Client: How does an antibody grip a site that mixes oily side chains, a few polar ones and a loop whose backbone can hydrogen-bond to water as readily as to a partner? My target is a bHLH domain-containing protein from Bilateria, and my binder is an antibody Fv.

Target sequence: GFNLPGSNVKEKQSEQRMKVKSKNAAKTRRERENKEFYELAKLLPLPAAITSQLDKASIIRLTSSYLRMRAFFTDV

Starting design: VH: QVQLQQSGPGLVKPSGTLSLTCAVSGASISEVYLWSWVRQSPGRGLEWIGGILPNGIPAYSPSLKSRVTMSVDQPKNQFSLHLTSVTAADTAVYYCARFLGGFDYWGQGTLVTVSS VL: DIQLTQSPSSLSVSVGDRVTITCRASQAVYDRLAWYQQKPGKAPKLLLYAASTLQSGVPSRFSGSGSGTDFTLTISSLQPEDFATYYCQHSVDPVFFGGGTKVEIK

Folding the sequences together gives this model.
């Protein structure tokens, strides 16, 4: 087939705009998640010089370790 | 069960470097705790020197920061303390310990004497 | 720096006595306070953390209370194995210990 010249160009431009919107939304979501993880890190029982440098994986693992240490698992 | 076993020389000359190593068994040093060093002397009591995370991020006591380095050796399951330019004031019993809200496991202690 | 002042520095007590040791911080440390027991020639042993949370394996006669700046360690009925030195410790900025309280036999 034959395609009108403008229809293929408009479709590609629309796809590009949707990719840009998706990248911006993902960036905004990551920024909000980072703020929440930083707030969680402040609650950890560690010096501030350490908690300010934690990555997300470390924050999760430290939180899990501390919750297990304080455990509401009261099985004997 | 978690055990922390210290090694290193107990006698260091003034201006030299104090070096101690803590070997961890019963747990992996990759567990995310603050792997720490604490010292104790009759004149100053218990004093935190610093600690290090498995990924190498350290925090040091402000009073010792200029002379202290710490490192983690994950393959050997060990972490280490280096304190440079020592004087008689650095004579103490040195402990390794791991920290998360409290120091729940401690090494056996090493008396390090700084003497000419 | 947030200083910790323990009182008293020493106690002479008998088996069966109720023992209370205080730890006062110069600024708020919230609940980031731990207590340790140390016997001569041994490393400290963690008793409590988060001000009042009992460490696993520590007898229930040990308890902690307080928040902010004023904290207490209580031994409800002293046992012969409890003669030791006790330390408080905070981990707010960054980590400091109290001067210790020696609990001795009368």

Consultant: It has to fit the nonpolar surface while compensating for the water it strips from polar groups. All the structures and binding effects discussed here come from computation rather than experiment.

Numbering is sequential along each chain, and binder residues carry VH or VL. At the start, VH F99, VH L100, VH G101 and VL R32 gather around the target loop containing P45 and L46. VH L34, VH L53 and VH A59 meet target I50, while VH V32 rests against the target helix bearing L62.

Client: The first trial pairs VH S30->G with VH I57->V. What happens?

Consultant: VH S30, in CDR-H1, has no lasting target contact, and VH I57, in CDR-H2, lies against target Q53. Predicted binding is about the same, so the start remains the working design. Glycine adds no contact and valine still reaches Q53, which suggests that this contact survives losing a methyl group.

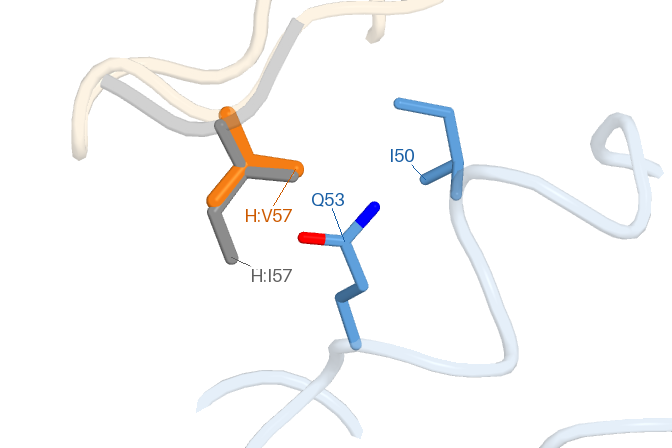
VH I57->V beside target I50 and Q53, with the old side chain gray, the new one orange and target residues blue. Here and below, any dashes link polar atoms that lie close in one sampled model; a bond that most other predictions lack is treated as absent in the text.

Client: What about VH P58->M with VL S91->T?

Consultant: VH P58, in CDR-H2, grazes target I50 and Q53, while VL S91, in CDR-L3, skims target P45, L46 and P47. The pair is predicted to bind better and becomes the working design.

VH M58 forms a backbone hydrogen bond to target Q53, while threonine stays as marginal as serine. VH W48 gains contact with target P47, VH I57 reaches target L54 and VH N55 hydrogen-bonds to target S58, though VL P94 loses P47. Replacing proline frees a backbone NH and may let CDR-H2 settle differently, but neither mutation is tested alone.

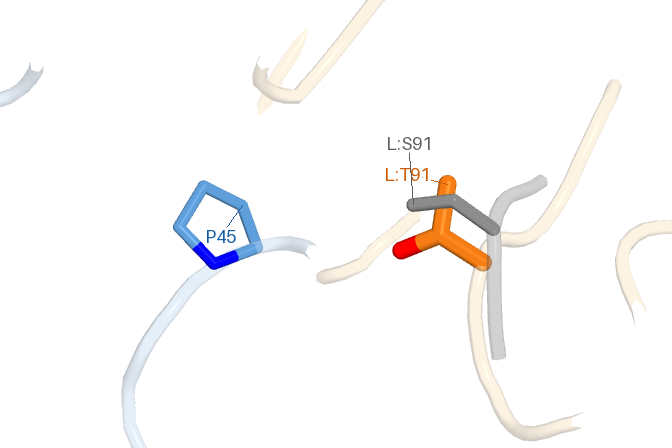
VL S91->T beside target P45.

Client: And VH I57->E?

Consultant: The isoleucine now leans on target Q53 and L54. The modelled interaction gets weaker, so the mutation is dropped. Glutamate only brushes target I50 and Q53, the VH M58 hydrogen bond disappears, and VH A59 loses contact with target A49. A carboxylate probably cannot supply the nonpolar support that holds this loop against the target.

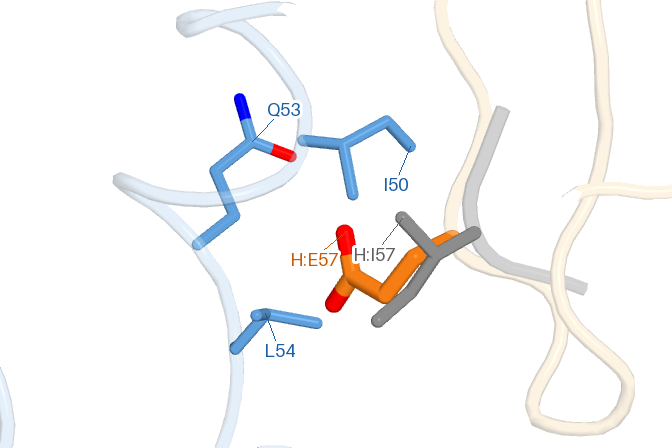
VH I57->E with target I50, Q53 and L54.

Client: How does VH F99->M fare in CDR-H3?

Consultant: The phenylalanine sits against target L46. The modelled interaction is essentially unchanged, and phenylalanine stays. Methionine also meets L46, so a flexible nonpolar chain seems able to stand in for the ring.

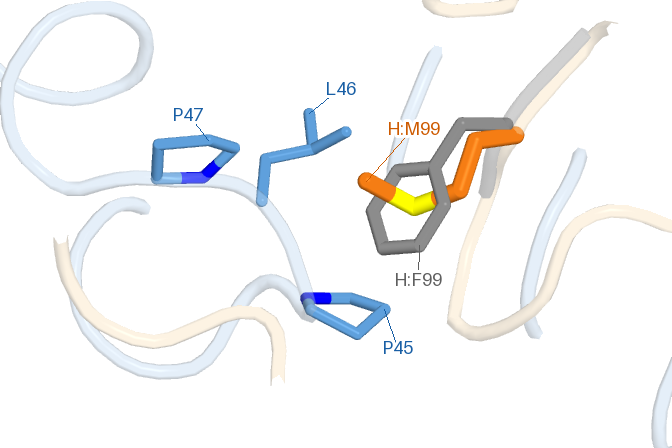
VH F99->M with target P45, L46 and P47.

Client: Take VL T91->Y together with VL P94->L.

Consultant: Both are in CDR-L3. The threonine lightly touches target P45, L46 and P47, and the proline has no persistent contact. This pair is predicted to stabilize the complex and is carried forward.

Tyrosine lies against all three loop residues, and leucine meets target A49. VL D93 gains backbone-to-backbone hydrogen bonds with target A48 and A49, and VH F99 reaches target P47. Some contacts go: VH L34 with target L46, VH W48 with target P47, and VH L100 with target S65. The ring plausibly fills empty space while removing proline lets the backbones pair, though their contributions cannot be separated.

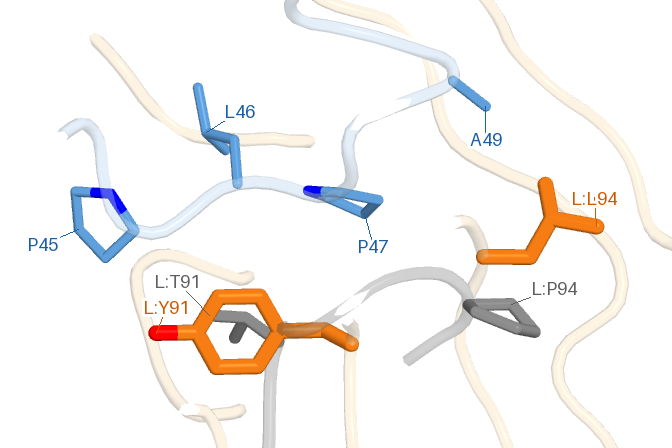
VL T91->Y and VL P94->L with target P45, L46, P47 and A49.

Client: What does VH A59->V do?

Consultant: This CDR-H2 alanine touches target A49 and I50. Predicted binding holds level, so alanine remains. Valine keeps both contacts, while VH I57 loses its contact with I50. The extra bulk appears to fit without adding anything useful.

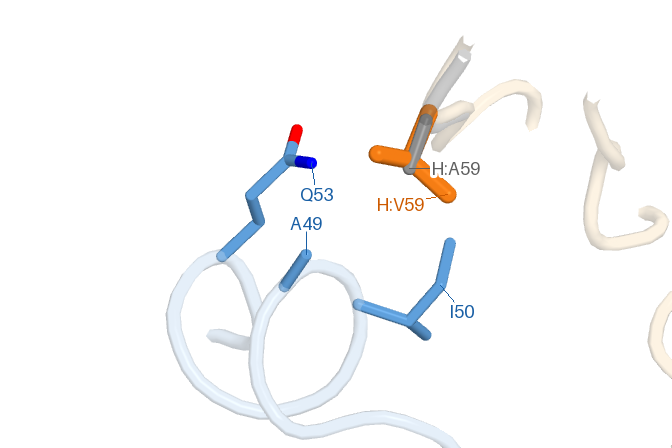
VH A59->V with target A49, I50 and Q53.

Client: And VH G101->D?

Consultant: The glycine, in CDR-H3, makes a backbone-to-backbone hydrogen bond with target P45. The complex is predicted to be about as stable, and glycine is kept. Aspartate preserves the bond and also rests against P45. Since the bond uses main-chain atoms, it evidently does not require glycine.

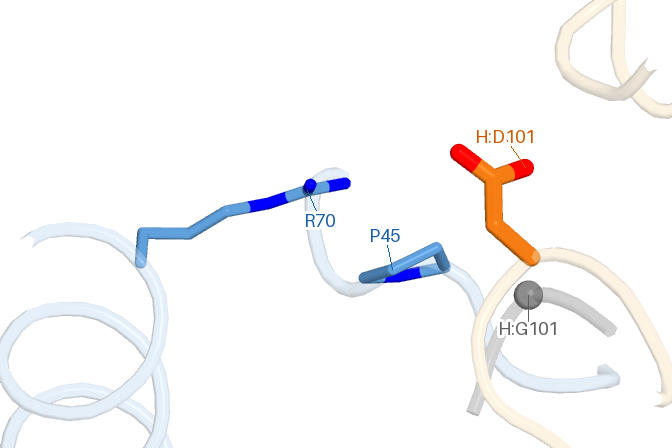
VH G101->D with target P45 and R70.

Client: Suppose VL R32->L comes with VL D93->L.

Consultant: The arginine, in CDR-L1, hydrogen-bonds to the backbone of target K42, L44 and L46. The aspartate pairs its backbone with target A48 and A49. Computed binding hardly moves, and neither mutation is adopted. VL L32 makes no steady contact, while VL L93 keeps the backbone bonds and adds packing against A48 and A49. A loss and a gain might cancel, or both might be unimportant.

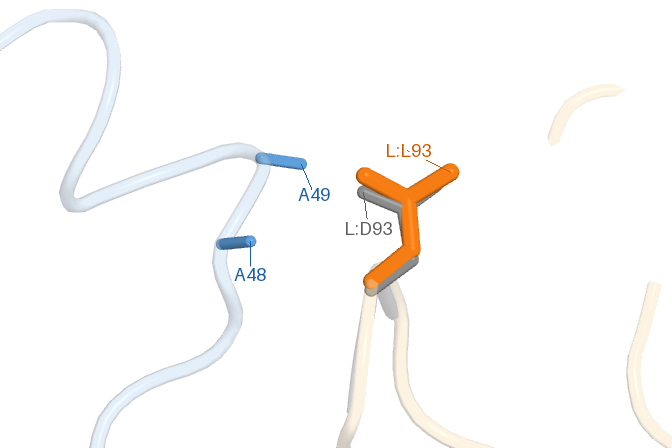
VL D93->L with target A48 and A49.

Client: What about VL R32->S alone?

Consultant: That removes the arginine's bonds to target K42, L44 and L46 with no second mutation. The variant is predicted to bind about equally well, and the working design stands. Serine has no regular contact with the target, so those bonds seem to bring little net benefit, perhaps because water can satisfy the same groups.

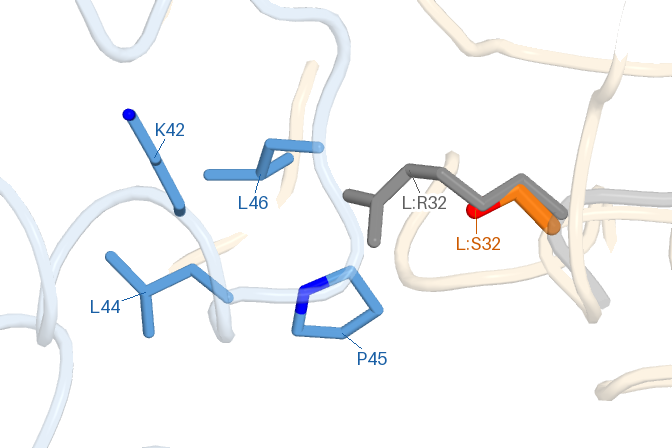
VL R32->S with target K42, L44, P45 and L46.

Client: How about VH E31->P?

Consultant: This CDR-H1 glutamate has no steady partner on the target. The modelled interaction gets stronger, and proline joins the working design. It only grazes target L62, so contacts do not explain the gain. Proline may restrict the loop to a useful shape, or losing the charge may help.

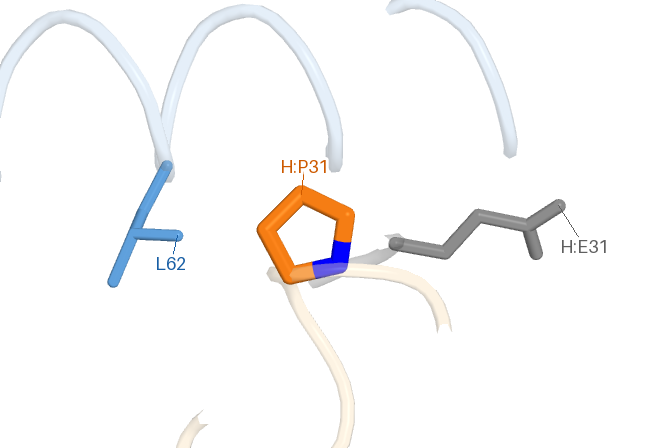
VH E31->P beside target L62.

Client: Then VH P31->S with VH I57->F?

Consultant: The proline brushes target L62, and the isoleucine fits against target I50, Q53 and L54. The pair is predicted to bind worse and is set aside. Serine has no lasting contact, and phenylalanine keeps Q53 and L54 but loses I50. VH V32 also loses target Y66, although VH N55 gains a hydrogen bond to target S58. A looser CDR-H1, an awkward ring in CDR-H2, or both could be responsible.

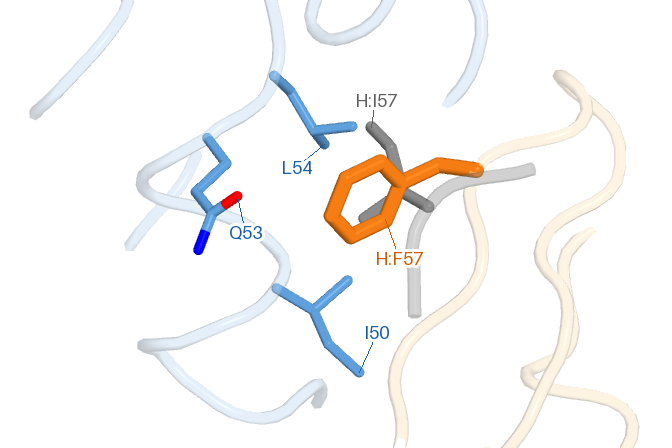
VH I57->F with target I50, Q53 and L54.

Client: What follows from VH V32->A and VH L34->P?

Consultant: In CDR-H1, the valine covers target L62, S65, Y66 and M69 along a helix, and the leucine meets target P47 and I50. Together the mutations are predicted to destabilize the complex, so neither is kept. Alanine retains only a faint touch on L62. Proline contacts target L46 and I50, and VH L53 loses I50. Reduced helix coverage is a plausible cause, but proline could also distort the backbone.

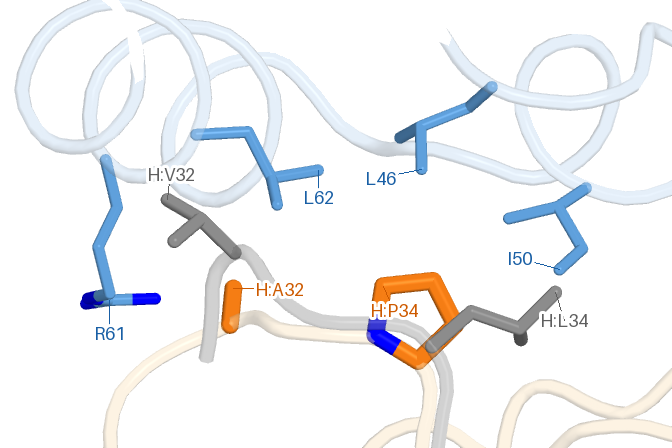
VH V32->A and VH L34->P with target L46, I50, R61 and L62, the old binder overlaid on the new pose.

Client: What does a ring do in VL R32->Y?

Consultant: It replaces the arginine that bonds to the backbone of target K42, L44 and L46. Predicted binding is much as before, and arginine stays. Tyrosine just skims K42, apparently finding no surface to cover here.

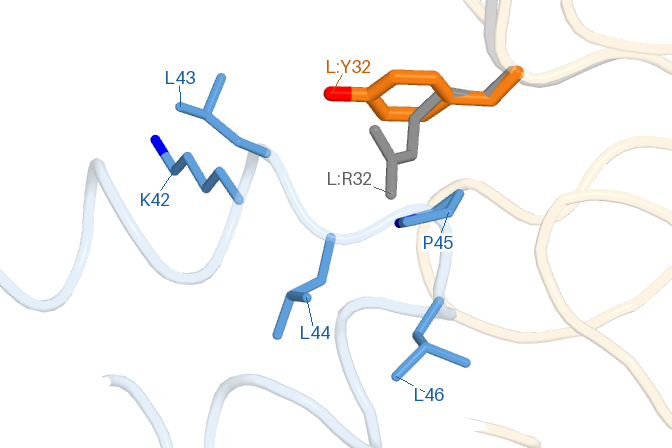
VL R32->Y with target K42, L43, L44, P45 and L46.

Client: And VH V32->I with VL R32->E?

Consultant: The valine touches target L62, S65, Y66 and M69, and the arginine has those same backbone bonds. The modelled interaction stays comparable, leaving the working design as it is. Isoleucine keeps L62, Y66 and M69, while glutamate has no stable contact. A branched nonpolar residue seems sufficient on the helix, and even charge reversal at VL 32 is tolerated in this pairing.

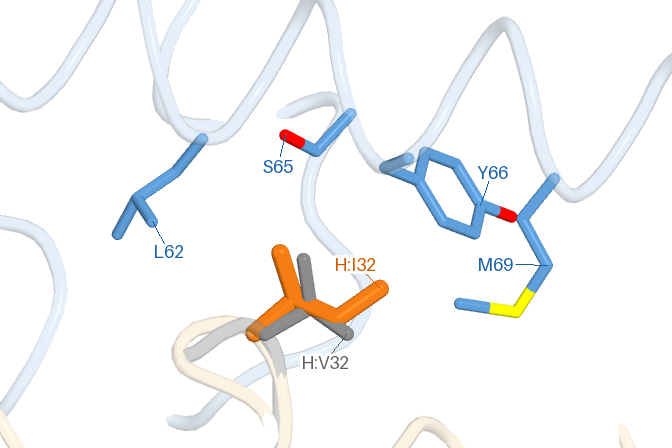
VH V32->I with target L62, S65, Y66 and M69, the old binder overlaid on the new pose.

Client: How does VH M58->W compare?

Consultant: The methionine bonds to target Q53 through its backbone. No real change in binding is predicted, so methionine remains. Tryptophan makes the same bond, which fits the idea that the main chain matters more here than the side chain.

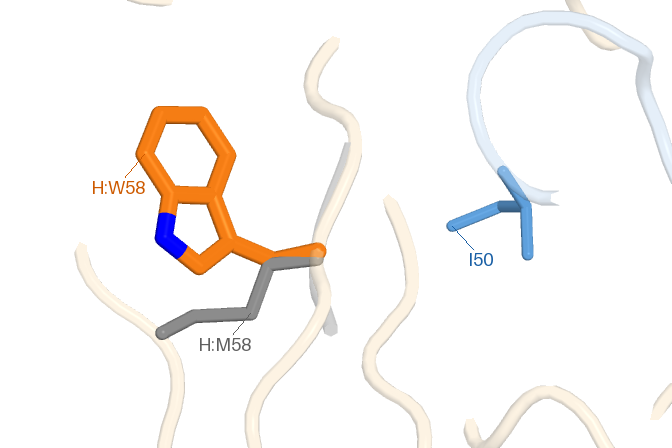
VH M58->W beside target I50.

Client: What about VL R32->P?

Consultant: The arginine's bonds to target K42, L44 and L46 are again at stake. Predicted stability is about the same, and the mutation is not taken up. Proline makes no consistent contact, further suggesting that the interface depends little on this side chain.

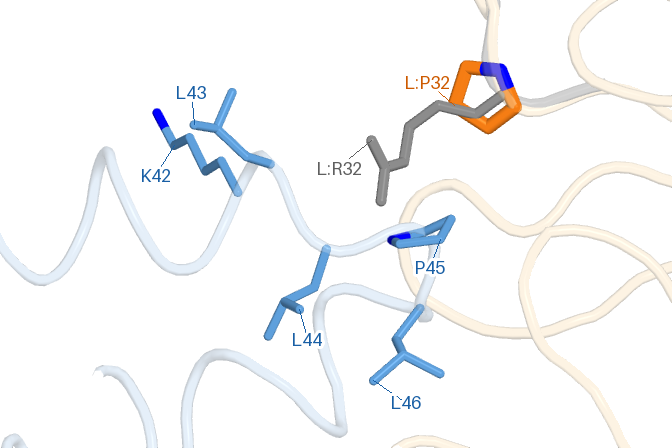
VL R32->P with target K42, L43, L44, P45 and L46.

Client: And VH F99->L with VL L94->T?

Consultant: The phenylalanine lies against target L46 and P47, and the leucine against target A49. Computed binding is similar, and both old residues stay. VH L99 retains only P47, while VL T94 lightly touches P47 and A49. The thinner contacts carry no evident cost, possibly because neighbors still hold the loop.

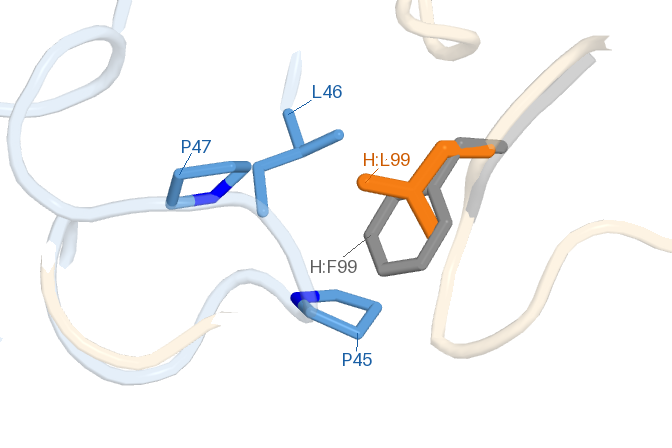
VH F99->L with target P45, L46 and P47.

Client: What happens with VH N55->R and VL Y91->W?

Consultant: The asparagine, in CDR-H2, is at the fringe of target L54 and S58, and the tyrosine covers target P45, L46 and P47. The pair is predicted to bind about as well and is not adopted. Tryptophan covers the same residues. The new arginine rests against target R61, bringing like charges close, and VL R32 loses its bonds to target L44 and L46. Either ring seems to suit the loop, though opposing effects could be hidden.

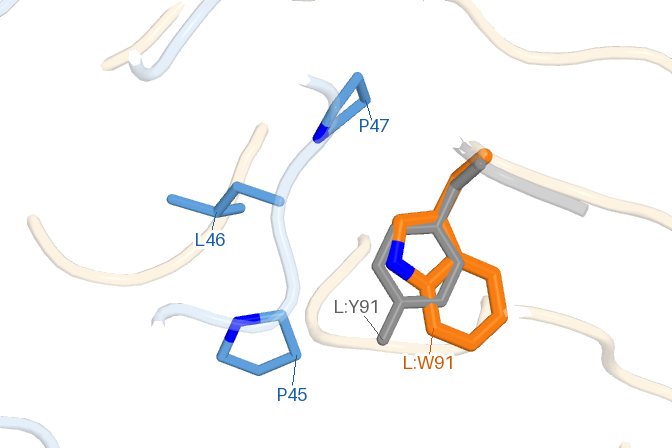
VL Y91->W with target P45, L46 and P47.

Client: Which design comes out best overall?

Consultant: The one carrying VH E31->P, VH P58->M, VL S91->Y and VL P94->L. It is predicted to bind far better than the start, with moderate confidence in the modelled interface.

Final design: VH: QVQLQQSGPGLVKPSGTLSLTCAVSGASISPVYLWSWVRQSPGRGLEWIGGILPNGIMAYSPSLKSRVTMSVDQPKNQFSLHLTSVTAADTAVYYCARFLGGFDYWGQGTLVTVSS VL: DIQLTQSPSSLSVSVGDRVTITCRASQAVYDRLAWYQQKPGKAPKLLLYAASTLQSGVPSRFSGSGSGTDFTLTISSLQPEDFATYYCQHYVDLVFFGGGTKVEIK

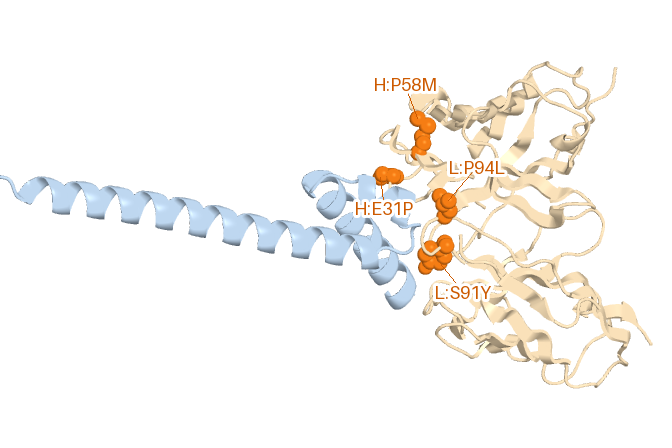
The whole final complex, with the target pale blue, the binder pale orange and side chains that differ from the start as orange spheres.

Client: So what does this target want from a binder?

Consultant: The predictions favor nonpolar coverage combined with backbone hydrogen bonds. Over target P45, L46 and P47, that means an aromatic residue at VL 91 alongside nonpolar VH 99 and VH L100. The target helix from L62 to M69 suits valine or isoleucine at VH 32, with proline at VH 31. Around target I50 and Q53, the models favor a branched aliphatic residue at VH 57, supported by VH L34, VH L53 and a small nonpolar VH 59.

Backbone bonds come from VH 58, VH 101, VL 92 and VL 93, and the favored designs have no proline at VH 58 or VL 94. VL 32 accepts very different side chains, despite arginine's hydrogen bonds. The predictions argue against glutamate at VH 57, against combining VH S31 with VH F57, and against combining VH A32 with VH P34.